Side-chain edits in a nanobody directed at thioredoxin

The target was thioredoxin from Rikenellaceae, with the sequence: MNNFKQTISRTTPTLVDFYATWCGPCRTMHPILDRLAETLGSRVTILRYDIDDPQNAELVAEHSVRSVPTLVLYRAGRVAWRGSGVVSADHLADIIARIEKER

The starting binder was a nanobody, numbered sequentially along its chain: EVQLVESGGGLVQAGGSLRLFCAASGFTVSDSLMAWLRQAPGKRREWVALIKPDGTTNYADSVKDRFTISRDNAKNTVSLQMNSLKPEDTAIYFCAREVDGLQYLWGQGTQVTVSS

Predicted complex (target, then binder):
């Protein structure tokens, strides 16, 4: 079981994907995230949360999730970027590269 | 600003009927895929009904022939007529919109409680 707060506190960026199984755009996003993980390897941690799973209800509420997919990028415990909807792997990689250069 | 506001929920006896409404602002409902979702206590949220821009409708098997999705383009609303209600239909019902195949978003929900 991943400790969400421990994971997002790392200096390695954590990309959090809020999704739903009934969501077509979320299904488009999943292979994009798989490719990003293959490309970046240990440079990013990817966590995925089903918004309809009751175990995730508090986490979903804390992030004010009202659309899917919702993507949140954390570094060192802080939100570095947030977006809604399908985003390309190249765009995400550019965002992650920018975050990595910040001291 | 895009908003979806659900209404029409309430308490109803089994076998009864209820009509839900979804008021939309910031977009035209006939241009989007619109849907109703529901979430029963302690259960996963599930798809109930949808209506596409071309007017095509689809329903979950559990509500087929009992529920009807429709829209009123003049009022920019989507409705869900629910007939022959069962206690199993008790849930928070959400109006949802698919945005250009890129995301789904939803409103605050309206509670439907069906008593035996």
């Amino acid at each position: 079981m991943n400790n969400f707060k421990q994971t997002i506190s790392r200096t390695t960026p954590t990309l959090v994907d809020f999704y739903a199984t009934w969501c077509g755009p979320c299904r488009t996003m999943h292979p994009i995230l798989d490719r990003l993980a293959e490309t970046l390897g240990s440079r990013v941690t990817i966590l995925r949360y089903d918004i309809d799973d009751p175990q995730n209800a508090e986490l979903v509420a804390e992030h004010s999730v009202r659309s899917v997919p919702t993507l949140v990028l954390y570094r060192a415990g802080r939100v570095a970027w947030r977006g809604s909807g399908v985003v390309s792997a190249d765009h995400l990689a550019d965002i992650i590269a920018r975050i990595e250069k910040e001291r | 600003e895009v908003q979806l506001v659900e209404s029409g929920g309430g308490l109803v006896q089994a076998g009864g009927s209820l009509r839900l409404f979804c008021a939309a602002s910031g977009f035209t409902v006939s241009d989007s895929l619109m849907a109703w979702l529901r979430q029963a206590p302690g259960k996963r949220r599930e798809w109930v009904a949808l209506i596409k821009p071309d007017g095509t409708t689809n329903y979950a098997d559990s509500v087929k022939d009992r529920f009807t999705i429709s829209r009123d383009n003049a009022k920019n609303t989507v409705s869900l007529q629910m007939n022959s209600l069962k206690p199993e239909d008790t849930a928070i019902y959400f109006c949802a919109r698919e945005v250009d195949g890129l995301q789904y978003l939803w409103g605050q929900g309206t509670q439907v409680t069906v008593s035996s």

All structures and binding outcomes described here were computed, and none was measured.

The first variant combined two edits in the binder's CDR3 loop, Gly101 to Tyr and Leu105 to Gly. Gly101 had only grazed target Pro25, while Leu105 had rested against target Ser67. When the pair was introduced, the predicted complex was weaker, and the starting design was kept. The variant could not be placed reliably on the target, so there were no contacts to show which edit was responsible.

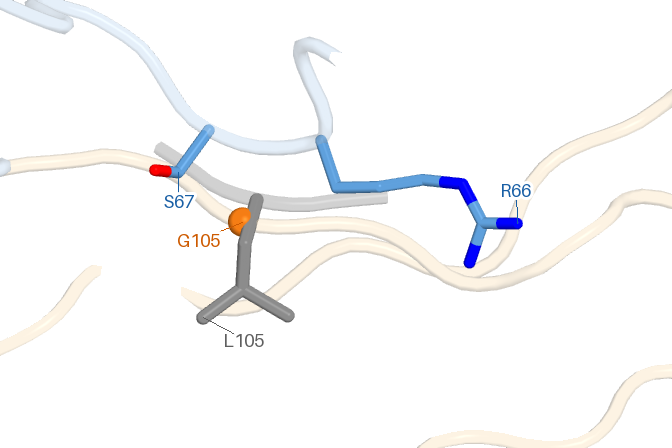
Leu105 to Gly, with the old side chain in gray, the new residue in orange and target Arg66 and Ser67 in blue. Only one of the repeated predictions is pictured each time, with dashes for its possible hydrogen bonds; the discussion ignores those that don't recur across predictions.

The next variant changed binder Leu102 to Phe and Gln103 to Ser. Leu102 had lain against target Val86, their backbones hydrogen bonded, and Gln103 had touched target Ser84 and Gly85. Introducing both edits left predicted binding about the same, and they were not retained. Phe102 kept the backbone bond and spread over target Ser84, Gly85 and Val86, while Ser103 made only glancing contacts. The two effects could not be separated.

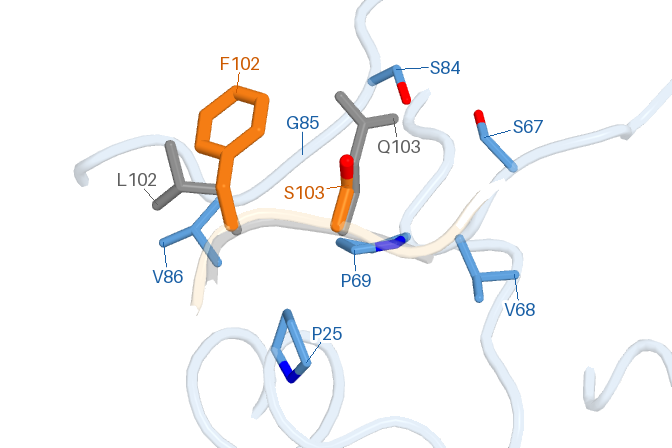
Leu102 to Phe and Gln103 to Ser, beside target Ser84, Gly85 and Val86.

The edit Val29 to Pro fell in the binder's CDR1, at a residue with no lasting target contact. Relative to the starting design, it was predicted to favor complex formation, and this variant became the best design so far. Pro29 likewise made no stable contact, but binder framework residue Arg45 now met target Trp22. Proline restricts the backbone and may have acted through loop shape, although the contacts did not establish this.

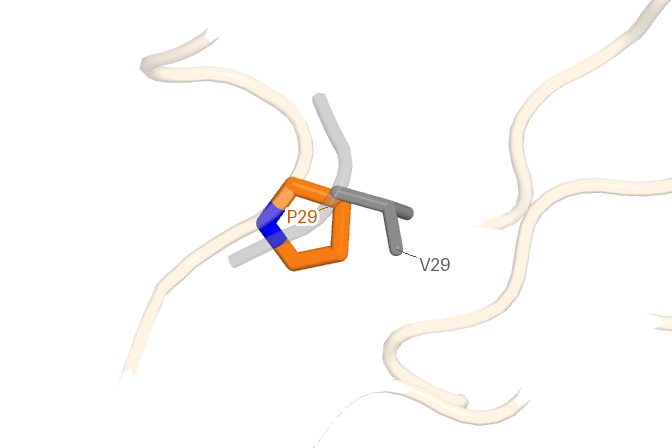
Val29 to Pro, with no target residue near enough to be drawn.

With Pro29 in place, binder Leu102, the partner of target Val86, was changed to Ile. The variant underperformed the best design so far in predicted binding and was set aside. Ile102 preserved the backbone bond but leaned on target Gly85 instead of Val86. Isoleucine branches closer to the backbone than leucine, a shape that may have fitted this surface less well.

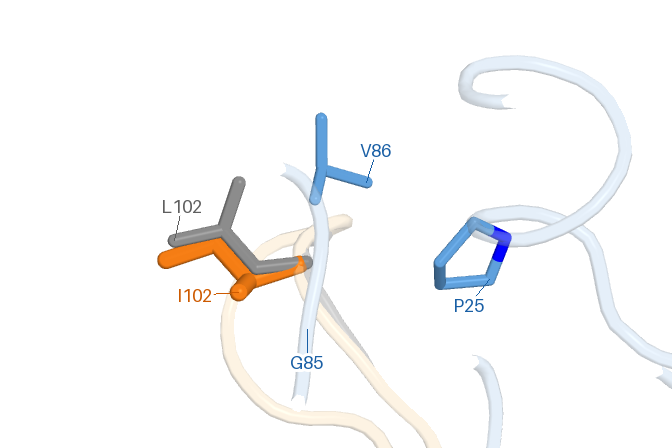
Leu102 to Ile, near target Pro25, Gly85 and Val86.

Binder Tyr104 to Trp was then paired with Leu105 to Met. Tyr104 had covered target Trp22, Cys23 and Pro25 and shared a backbone hydrogen bond with target Val68, while Leu105 had touched target Ser67. Predicted affinity following these edits turned out higher, and both were carried forward. Each new residue kept its predecessor's partners. The broader indole ring plausibly covered the largely nonpolar patch more fully, but this variant alone could not divide the credit.

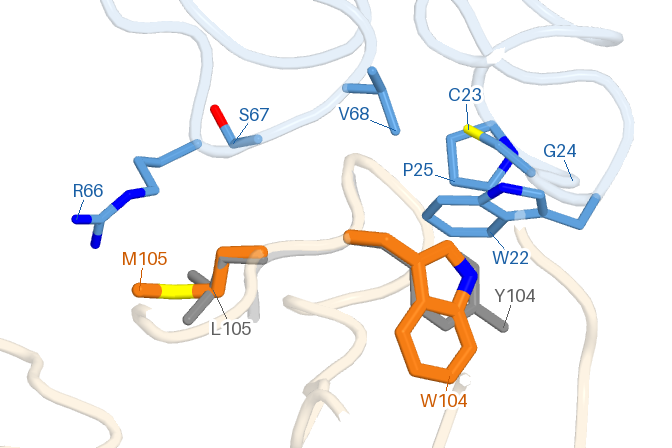
Tyr104 to Trp and Leu105 to Met, with target Trp22, Cys23, Pro25, Ser67 and Val68.

The next edit, Glu98 to Phe, replaced a CDR3 residue that had only brushed target Pro25. When it was introduced, the modelled complex was about as tight as before, and Glu98 stayed. Phe98 settled against Pro25, binder Gln103 gained a hydrogen bond to target Ser84, and binder Leu102 shifted its packing from target Val86 to Gly85. Binder Trp47, however, lost its packing and hydrogen bond with target Trp22, so gains and losses may have cancelled.

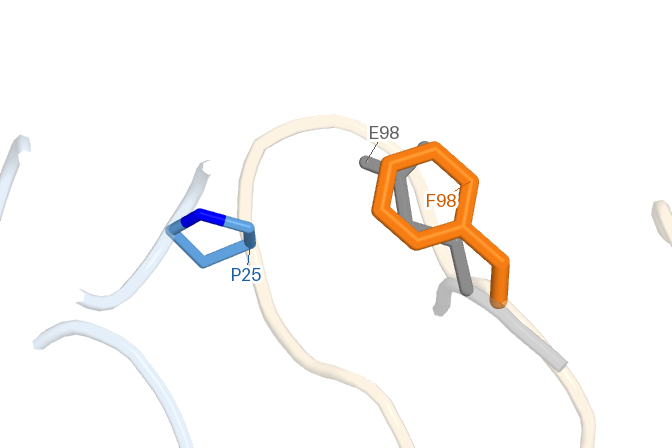
Glu98 to Phe, beside target Pro25.

Binder Gln103, which by now hydrogen bonded to target Ser67 as well as touching Ser84 and Gly85, was changed to Asp. Introducing this edit lowered predicted binding sharply, and it was discarded. Asp103 bonded to Ser84 instead of Ser67 and still touched Gly85. Binder Glu98 gained contact with target Pro25, but binder Trp47 lost its hold on target Trp22. A negative charge partly shielded from water, with no positive partner, may have been costly.

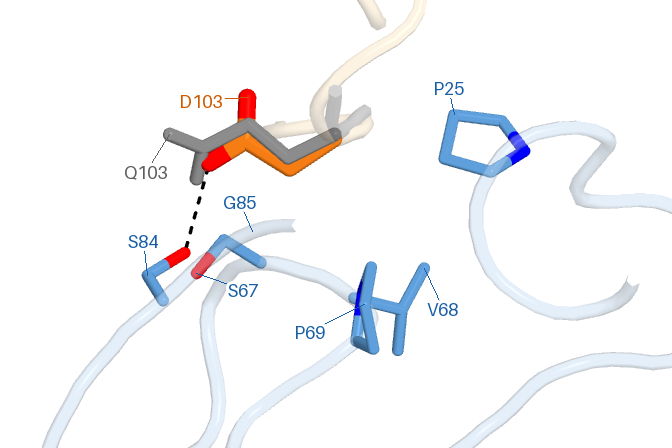
Gln103 to Asp, among target Ser67, Ser84 and Gly85.

The same glutamine, with its contacts to target Ser67, Ser84 and Gly85, was next replaced by the single edit Gln103 to Ser. Relative to the best design so far, this seemed to favor formation of the modelled complex, and it was adopted. Ser103 merely skimmed the target, and binder Trp104 ceased to touch target Cys23, so added contacts did not explain the gain. A small, neutral residue may have let the neighboring loop residues seat more comfortably.

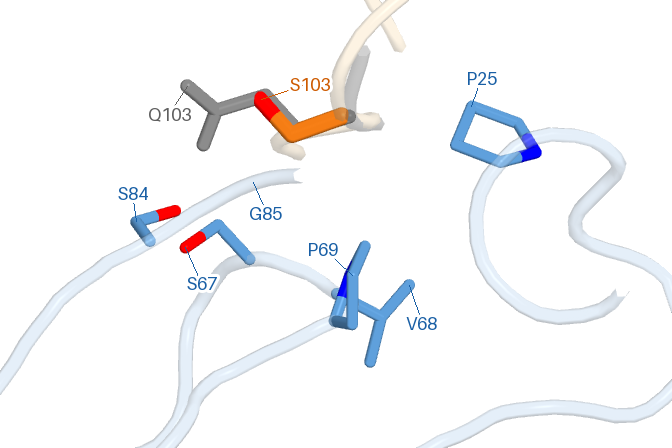
Gln103 to Ser, with target Pro25, Val68, Pro69, Ser84 and Gly85.

On this background, binder Leu102 to Arg replaced the nonpolar side chain lying against target Val86. The variant roughly matched the best design so far in predicted binding, and leucine was kept. Arg102 retained the backbone pairing and made a further hydrogen bond to the backbone of Val86, which perhaps compensated for the lost packing.

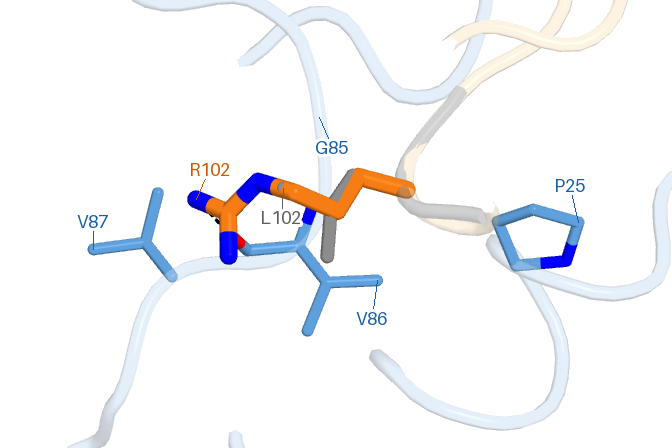
Leu102 to Arg, near target Gly85, Val86 and Val87.

Binder Trp104, which covered target Trp22 and Pro25 and paired with the backbone of target Val68, was returned to Tyr. Computed affinity following this edit turned out lower, so tryptophan remained. Tyr104 kept those contacts and added target Cys23, but binder Arg45 lost a backbone hydrogen bond to target Asp52. Because Met105 was unchanged, this comparison isolated a preference for tryptophan, probably reflecting its larger ring surface.

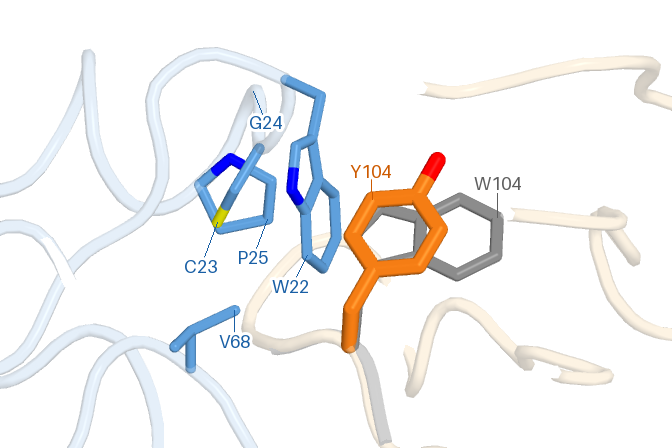
Trp104 to Tyr, beside target Trp22, Cys23, Pro25 and Val68.

Another variant combined binder Leu102 to Phe with Trp104 to Phe, altering the side chains that met target Val86 and the target's Trp22 and Pro25, respectively. When both were introduced, the predicted complex was much weaker, and neither was kept. Both backbone pairings survived, but Phe102 lay on target Ser84 and Gly85, and Phe104 no longer reached Pro25. Binder Arg45 lost its contact with Trp22 and its backbone bond to target Asp52, and binder Trp47 lost its hydrogen bond to Trp22. The smaller ring at 104 was a plausible contributor, though it was not tested alone.

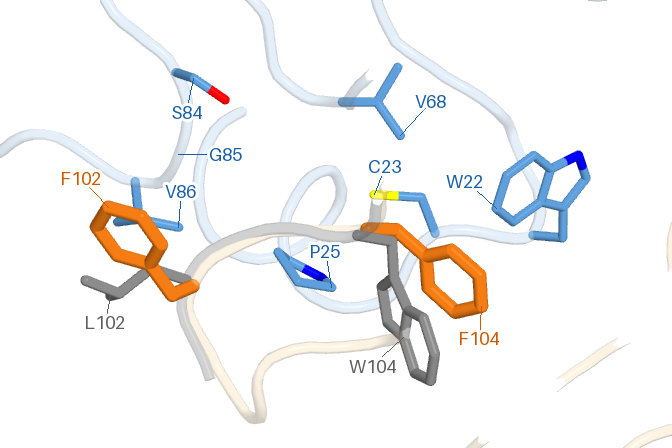
Leu102 to Phe and Trp104 to Phe, with target Trp22, Pro25, Ser84, Gly85 and Val86.

Binder Leu102, still resting on target Val86, was next changed to Tyr. Introducing this edit greatly lowered predicted binding, and it was dropped. Tyr102 kept only the backbone bond. Binder Trp104 and Gln108 gained contacts with target Cys23 and Arg66, respectively, but the framework hydrogen bonds from Arg45 to target Asp52 and from Trp47 to target Trp22 disappeared. Unlike arginine, tyrosine apparently offered nothing in exchange for the lost packing.

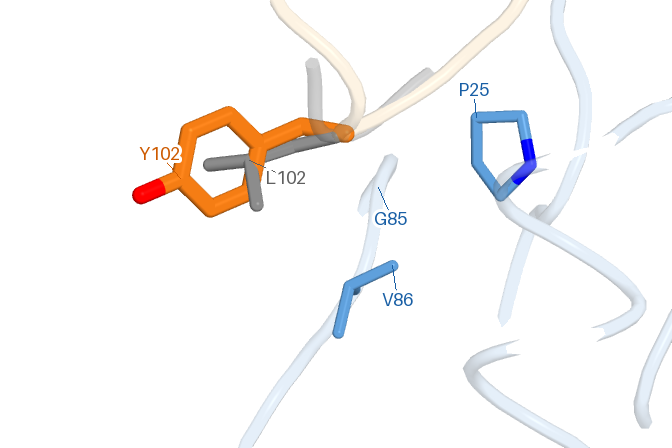
Leu102 to Tyr, near target Pro25, Gly85 and Val86.

Binder Ser103 to Lys put a long, positive side chain where serine had lightly touched target Pro25, Val68, Pro69, Ser84 and Gly85. Relative to the best design so far, it was predicted to disfavor complex formation and was not adopted. Lys103 pressed on Ser84 and Gly85, and binder Trp104 regained target Cys23. The same framework hydrogen bonds were lost, along with the contact between binder Arg45 and target Trp22, suggesting that the longer residue had shifted the binder.

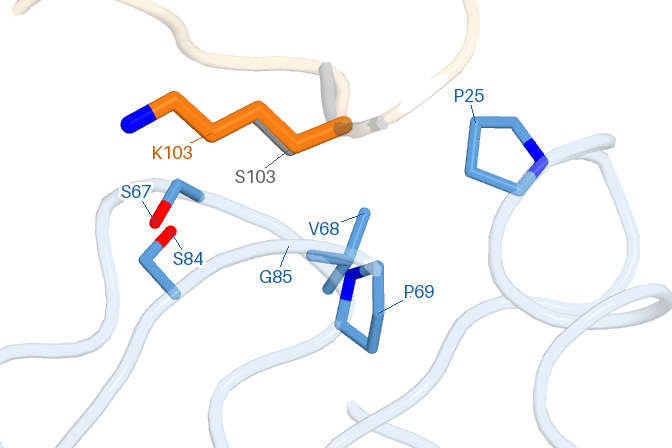
Ser103 to Lys, among target Pro69, Ser84 and Gly85.

Binder Ser103 to Phe placed an aromatic ring at the same lightly engaged position. This variant fell behind the best design so far in computed binding, and serine stayed. Phe103 lay against target Ser67, Ser84 and Gly85, and binder Trp104 again reached target Cys23. Yet binder Leu102 lost its packing against target Val86, and the framework hydrogen bonds were again absent. As phenylalanine is uncharged, bulk seemed the likelier cause.

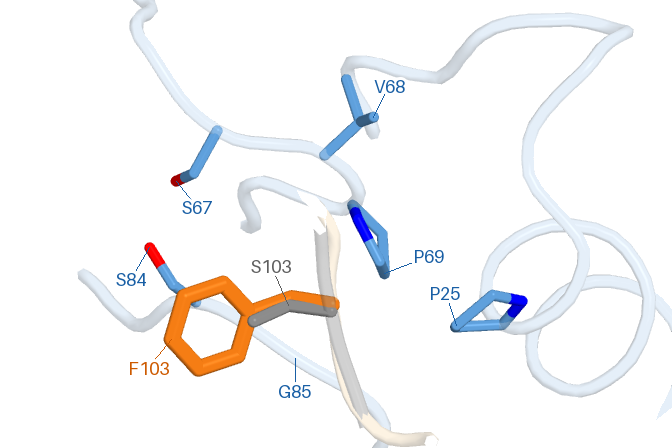
Ser103 to Phe, beside target Ser67, Ser84 and Gly85.

Binder Leu102 to Val was then combined with Met105 to Tyr, at residues that had touched target Val86 and Ser67, respectively. Predicted affinity following the pair turned out lower, and neither edit was retained. Tyr105 still met Ser67, while Val102 kept its backbone bond but moved onto target Gly85, as the similarly branched isoleucine had. Contacts elsewhere changed as they had with Lys103. Branching near the backbone may again have mattered, but a cost from Tyr105 could not be excluded.

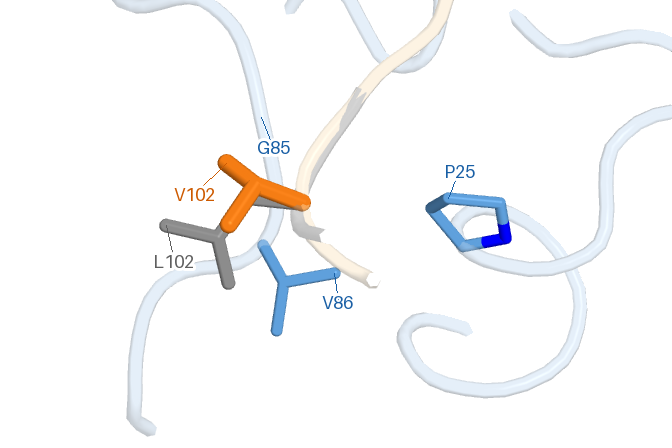
Leu102 to Val, with target Pro25, Gly85 and Val86.

Binder Ser103, still in only glancing contact with the target, was changed to Tyr. When this edit was introduced, the modelled complex was weaker, and serine was kept. Tyr103 covered target Ser67, Ser84 and Gly85, and binder Trp104 regained target Cys23, but the framework hydrogen bonds and the packing of binder Arg45 against target Trp22 were lost. Extra contact at 103 again appeared to come at the framework's expense.

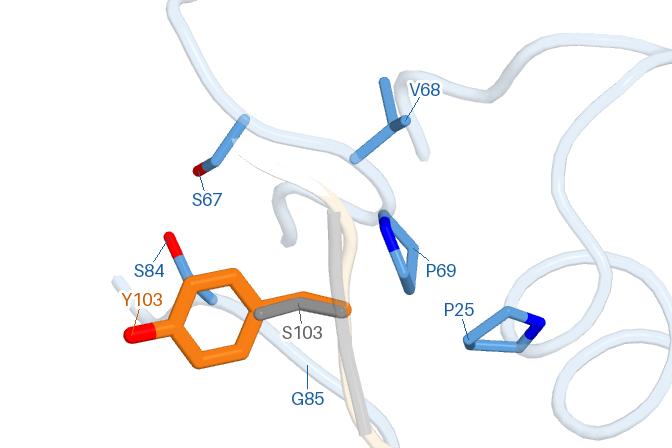
Ser103 to Tyr, near target Ser67, Ser84 and Gly85.

The best design overall carried Val29 to Pro, Gln103 to Ser, Tyr104 to Trp and Leu105 to Met. It was predicted to bind far better than the starting design, through a confidently modelled interface, and its sequence was: EVQLVESGGGLVQAGGSLRLFCAASGFTPSDSLMAWLRQAPGKRREWVALIKPDGTTNYADSVKDRFTISRDNAKNTVSLQMNSLKPEDTAIYFCAREVDGLSWMWGQGTQVTVSS

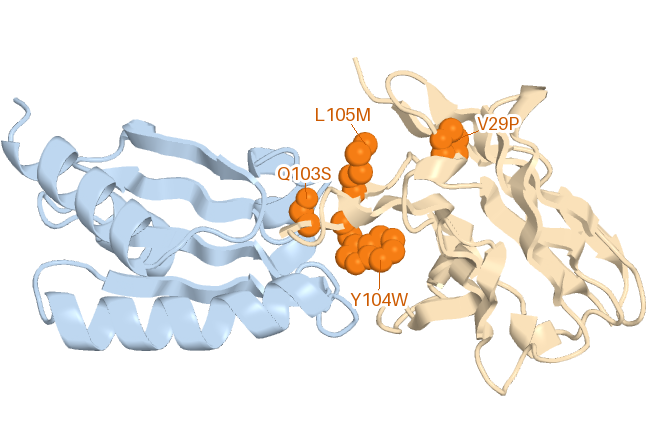
The whole final complex, with the target in pale blue, the binder in pale orange and the side chains that differ from the start as orange spheres.

Taken together, the predictions favored a binder that surrounded target Trp22 and paired its backbone with the target's loops, through binder residue 102 with Val86, 104 with Val68 and 106 with Arg66. Much of this interface came from framework residues that were never varied. Binder Leu37, Arg45, Trp47 and Trp106 gathered around Trp22, with Trp106 also spanning target Ile51 and Val65 through Val68, while binder Arg44 and Arg45 formed salt bridges with target Asp50 and Asp52, respectively.

Within CDR3, the predictions favored a large aromatic at 104, with tryptophan ahead of tyrosine, and a small, neutral serine at 103. Position 102 was best served by a side chain that engaged target Val86, either leucine by packing or arginine by hydrogen bonding. Methionine was accommodated at 105, though its own contribution was never isolated, and proline was favored at 29 without steady target contact. The predictions argued against charge or bulk at 103, smaller rings at 104, and tyrosine, isoleucine or possibly valine at 102. Added local contact brought no predicted benefit when the framework's hydrogen bonds to the target were lost along with it.